A tryptophan on a loop is the most distinctive residue in this binding site, offering a broad aromatic ring beside a stretch of helical surface. It belongs to a bacterial RiboL-PSP-HEPN domain-containing protein, our target, and we start with a helical minibinder of 89 residues. Every complex described here is a computer model, and every binding outcome is a prediction drawn from those models, not a measurement.

Target sequence: MKTLERRFEAAMRSPTPEEAVYFSKLATLEYCGWIEENFDMIVRRLVKPKLKTPDYKNMLETRIIGNNFGFDYKKNFRPMLTSAVGIKNMETIEIYLKSSGQFEIFVSELESIKQHRDNAAHTWIDGPTKTYPSPSVILSKFNTLFPIVKQIYAEVRRL

Starting binder: DDIKEYMYTEAATIYFALHLVDPELADEFAEDFRSFRAEHGDDPSPRAMRKFFKEKLPEVRERLSDSNSPLVPFVLRQIERFLRFLRAQ

The binder's first helix lies along the site, its second meets the target's Trp124 and Ile125, and its fourth reaches the target's Arg7 and Glu30. Each step mutates the best design so far, which we call the template.

We begin with Phe33→Trp in the binder's second helix, where the phenylalanine rests against the target's Trp124 and Ile125. The mutant should bind just as the template does, so it is not kept. The larger ring touches the same residues and apparently finds nothing more to grip.

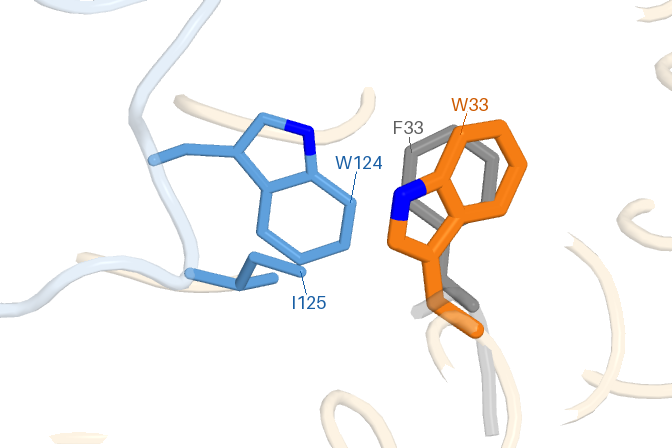
Phe33→Trp beside the target's Trp124 and Ile125, with the old side chain in gray, the new one in orange and target residues in blue. These views use one predicted model apiece and draw its polar contacts as dashes; a bond that most other predictions lack is treated as absent in the text.

Next comes Ile3→Leu + Phe74→Ala. Ile3, in the first helix, touches the target's Phe69, while Phe74, in the fourth, lies against its Arg7, Leu26 and Glu30. Predicted affinity holds steady, and the template stays. Leu3 still meets Phe69, but Ala74 has no lasting contact. A new hydrogen bond from the binder's Gln78 to Glu30 may compensate, or the ring may simply contribute little.

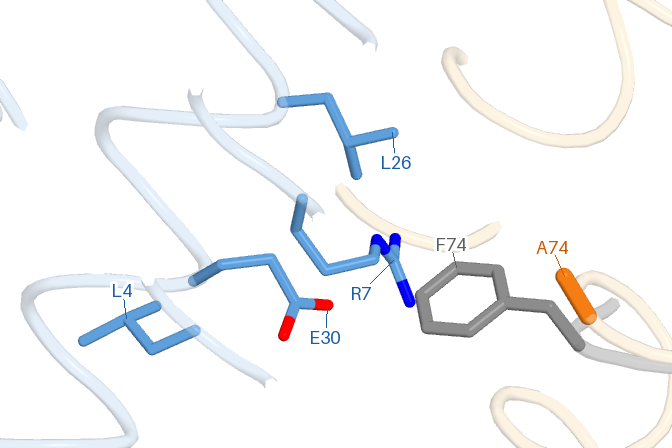
Phe74→Ala with the target's Leu4, Arg7, Leu26 and Glu30.

Ala30→Ser alters a small second-helix residue that touches the target's Trp124. This variant is likely to bind about as well as the template and is set aside. Serine keeps the contact, suggesting that a hydroxyl fits here without adding much.

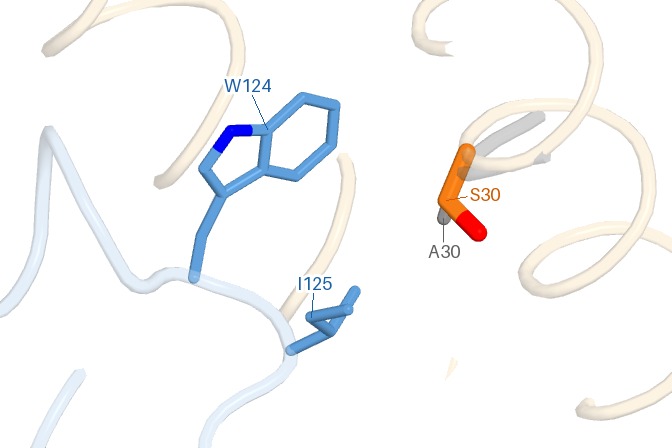
Ala30→Ser near the target's Trp124 and Ile125.

Tyr15→His + Arg34→Glu changes both of the first two helices. Tyr15 leans on the target's Trp124, and Arg34 hydrogen-bonds to the backbone of its Ile125. Predicted binding trails that of the template, so both mutations are dropped. The variant has no reliable modeled position on the target. Histidine offers less aromatic surface and glutamate cannot donate arginine's hydrogen bond, but we cannot tell which matters.

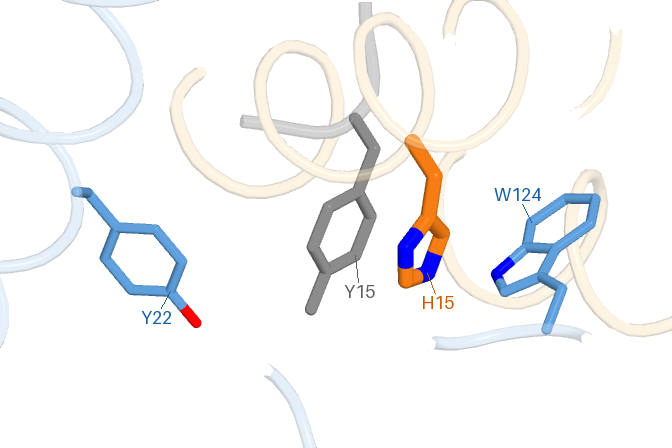
Tyr15→His with the target's Tyr22 and Trp124.

Leu20→Glu replaces a first-helix leucine that sits against the target's Glu19. With it, the binder is expected to hold the target less firmly, and leucine stays. Again the complex cannot be modeled with confidence. Placing a negative charge beside Glu19, at the cost of a hydrophobic side chain, is a plausible cause.

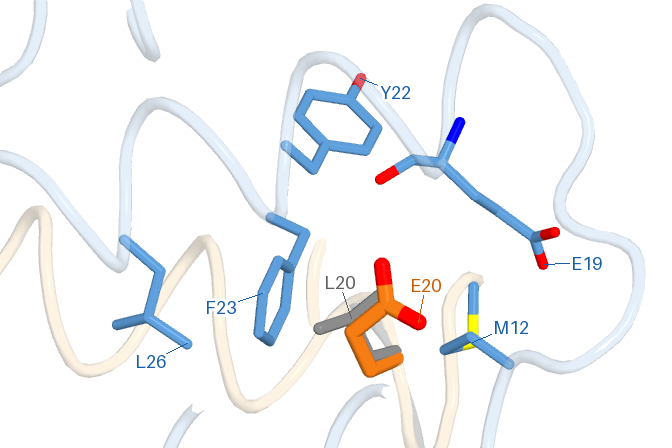
Leu20→Glu, overlaid on the earlier design's pose, with the target's Met12, Glu19, Tyr22, Phe23 and Leu26.

Phe16→Tyr concerns a first-helix ring nestled among the target's Tyr22, Lys25, Leu29, Ala120 and Trp124. The mutant should bind more avidly, and it becomes the template. Tyrosine retains all those neighbors and adds a hydrogen bond to the backbone of Ala120. The gain probably comes from adding a polar anchor without disturbing the ring's fit.

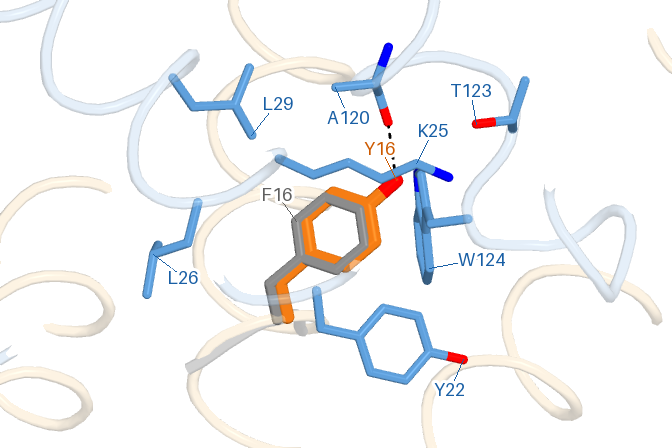
Phe16→Tyr among the target's Tyr22, Lys25, Leu29, Ala120 and Trp124.

Tyr8→Met + Tyr16→Trp revisits that pocket and also replaces a first-helix tyrosine that rests on the target's His122. Computed affinity declines, so the template stands. Met8 touches the target's Ala121, His122 and Trp124. Trp16 still hydrogen-bonds to Ala120, but trades its packing against Leu29 and Ala120 for Thr123. The bigger ring may sit less snugly, although methionine could also be responsible.

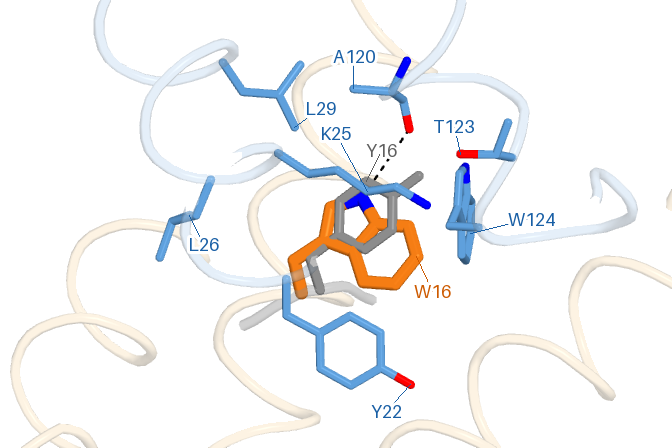
Tyr16→Trp with the target's Tyr22, Lys25, Leu29, Ala120, Thr123 and Trp124.

In the fourth helix, Arg77→Lys swaps a residue whose positive charge lies close to that of the target's Arg7. The variant is likely to bind much as the template does and is not adopted. Lysine makes no consistent contact, so the like-charge pairing was probably costing little.

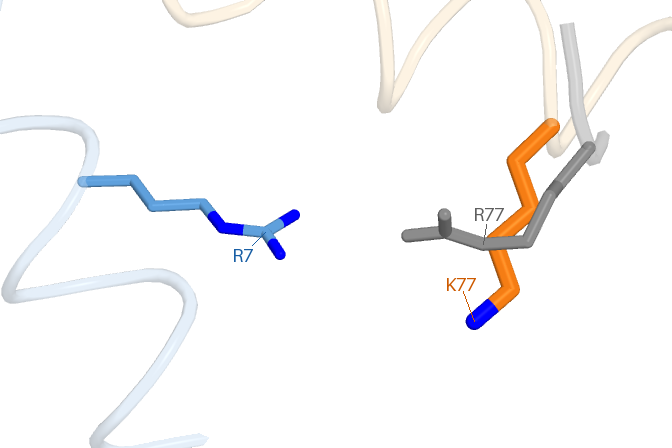
Arg77→Lys near the target's Arg7.

Tyr8→Asn returns to the ring resting on the target's His122. Predicted binding far surpasses that of the template, and the mutation is carried forward. Asn8 hydrogen-bonds to the target's Trp124 and to the backbone of its Ala121, while the binder's Tyr16 picks up contact with the target's Leu26. A short amide seems to suit this spot, where polar groups offer partners that the long tyrosine did not use.

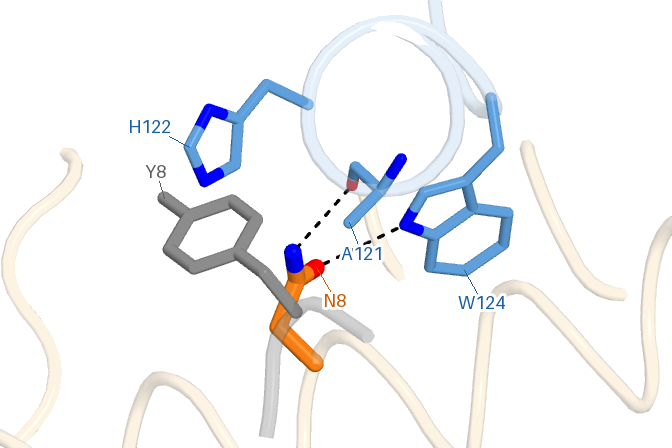
Tyr8→Asn with the target's Ala121, His122 and Trp124.

His19→Tyr changes a first-helix residue lying against the target's Tyr22. In the model, the binder holds the target just as firmly, and the template is unchanged. One ring appears to stand in for the other against Tyr22, though the binder's Leu20 loses touch with that residue.

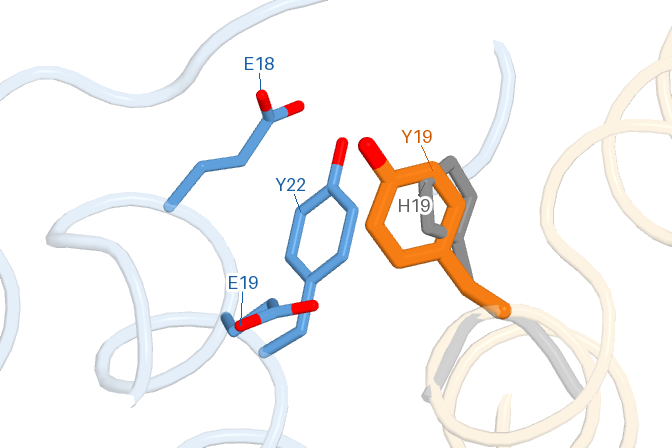
His19→Tyr beside the target's Glu18, Glu19 and Tyr22.

His19→Tyr + Leu20→Phe pairs that swap with a change next door. In the current template, His19 touches the target's Tyr22, and Leu20 meets its Phe8, Glu19, Tyr22 and Phe23. The double mutant should bind more avidly, and it becomes the template.

Phe20 keeps leucine's neighbors and extends to the target's Ala11 and Met12, while Tyr19 now hydrogen-bonds to its Glu18. Elsewhere, the binder's Tyr15 gains a hydrogen bond to Tyr22, and its Thr9 gains one to the target's Arg117. Since Tyr19 alone made no clear difference, fuller packing by Phe20 is the likelier driver, though the two may cooperate.

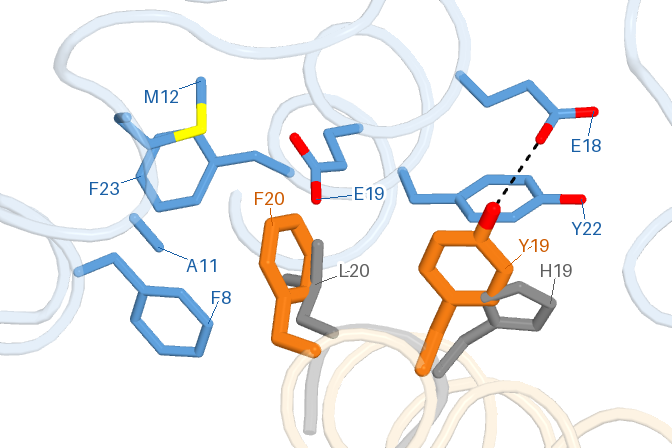
His19→Tyr + Leu20→Phe with the target's Phe8, Ala11, Met12, Glu18, Glu19, Tyr22 and Phe23.

Phe29→Gly removes a second-helix ring that lies against the target's Trp124. Predicted affinity falls sharply, and the mutation is discarded. Glycine only grazes the tryptophan, and the binder's Asn8 loses its bond to the target's Ala121. The phenylalanine probably helps enclose Trp124, and flexible glycine may also weaken the binder's helix.

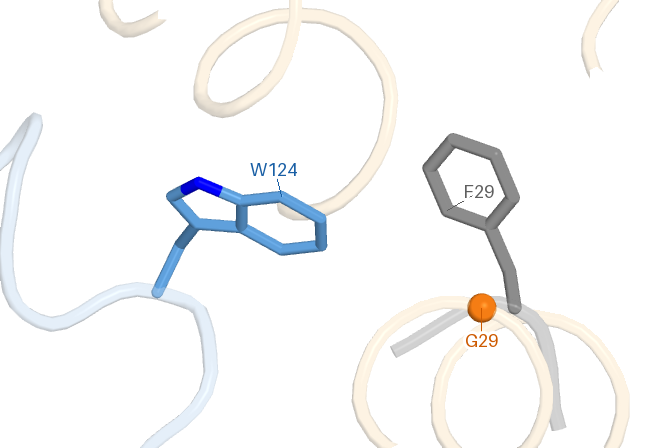
Phe29→Gly next to the target's Trp124.

Phe20→Asn alters the residue spanning the target's patch around Phe8, Met12 and Phe23. This variant is likely to bind far less avidly, so phenylalanine stays. Asn20 reaches only Phe23. Together with the glutamate result, this suggests that the patch needs hydrophobic bulk.

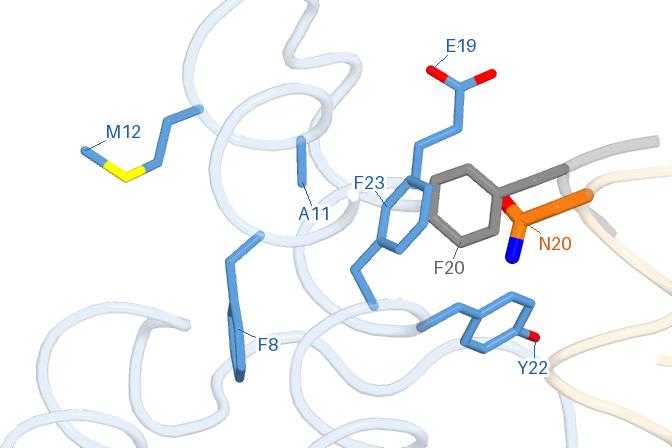
Phe20→Asn with the target's Phe8, Ala11, Met12, Glu19, Tyr22 and Phe23.

Asn8→Ile replaces the amide bonded to the target's Ala121 and Trp124. Computed binding falls short of the template's, and asparagine is retained. Isoleucine touches the target's Ala121 and His122, but its side chain cannot hydrogen-bond, and the binder's Glu5 loses a salt bridge to the target's Arg117. Polar pairing evidently matters more here than compact size alone.

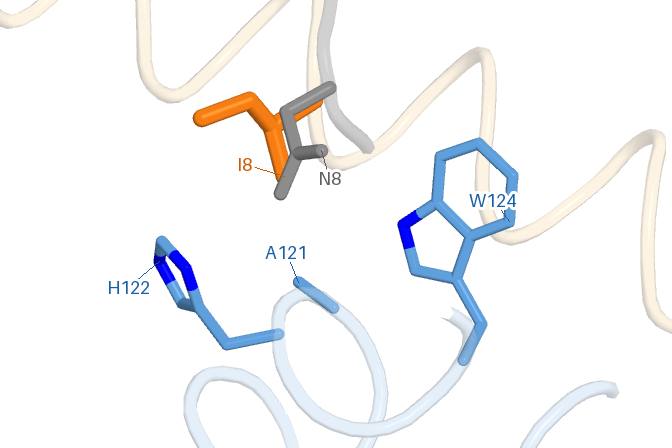
Asn8→Ile with the target's Ala121, His122 and Trp124.

Tyr15→Phe + Leu71→Phe involves the first and fourth helices. Tyr15 touches the target's Trp124 and Tyr22, hydrogen-bonding to the latter, while Leu71 meets its Arg7 and Phe8. With this pair, the binder is predicted to hold the target less firmly, so neither is kept. Both new rings preserve the packing partners, but the bond to Tyr22 disappears. That loss, or the added bulk at position 71, could explain the decline.

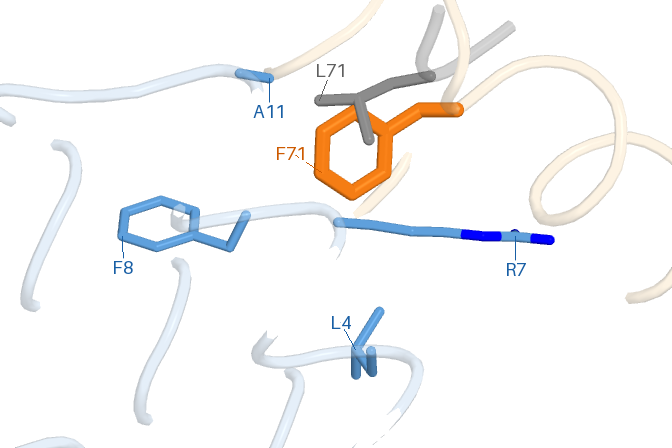
Leu71→Phe with the target's Leu4, Arg7, Phe8 and Ala11.

The best design overall carries Tyr8→Asn + Phe16→Tyr + His19→Tyr + Leu20→Phe. It has a confidently modeled interface and is predicted to bind far better than the starting binder.

Final binder: DDIKEYMNTEAATIYYALYFVDPELADEFAEDFRSFRAEHGDDPSPRAMRKFFKEKLPEVRERLSDSNSPLVPFVLRQIERFLRFLRAQ

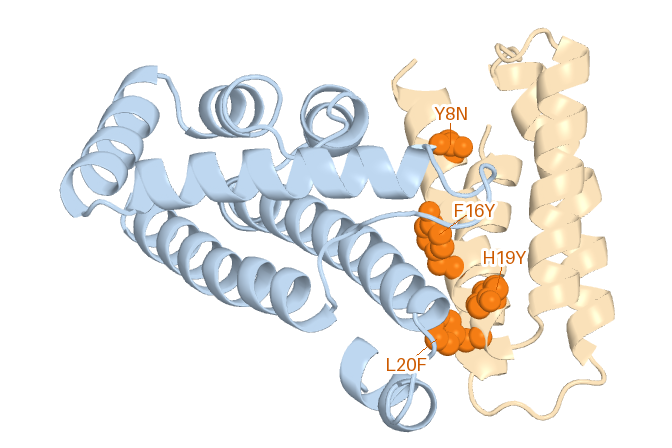
The final complex, with the target in pale blue, the binder in pale orange and the mutated side chains as orange spheres.

The predictions favor a binder that surrounds the target's Trp124, keeping a ring at binder position 29 and a short hydrogen-bonding amide at position 8. They favor tyrosine at 16, where it fills a pocket and bonds to the target's Ala120 backbone, and a large hydrophobic ring at 20 against the target's Phe8, Met12 and Phe23. Tyr15 is worth keeping too, though it was only ever changed alongside another residue.

Binder positions 30, 33 and 77 appear to tolerate conservative swaps. The models argue against glycine at 29, small polar or acidic residues at 20, and purely hydrophobic ones at 8, with more tentative caution about tryptophan at 16.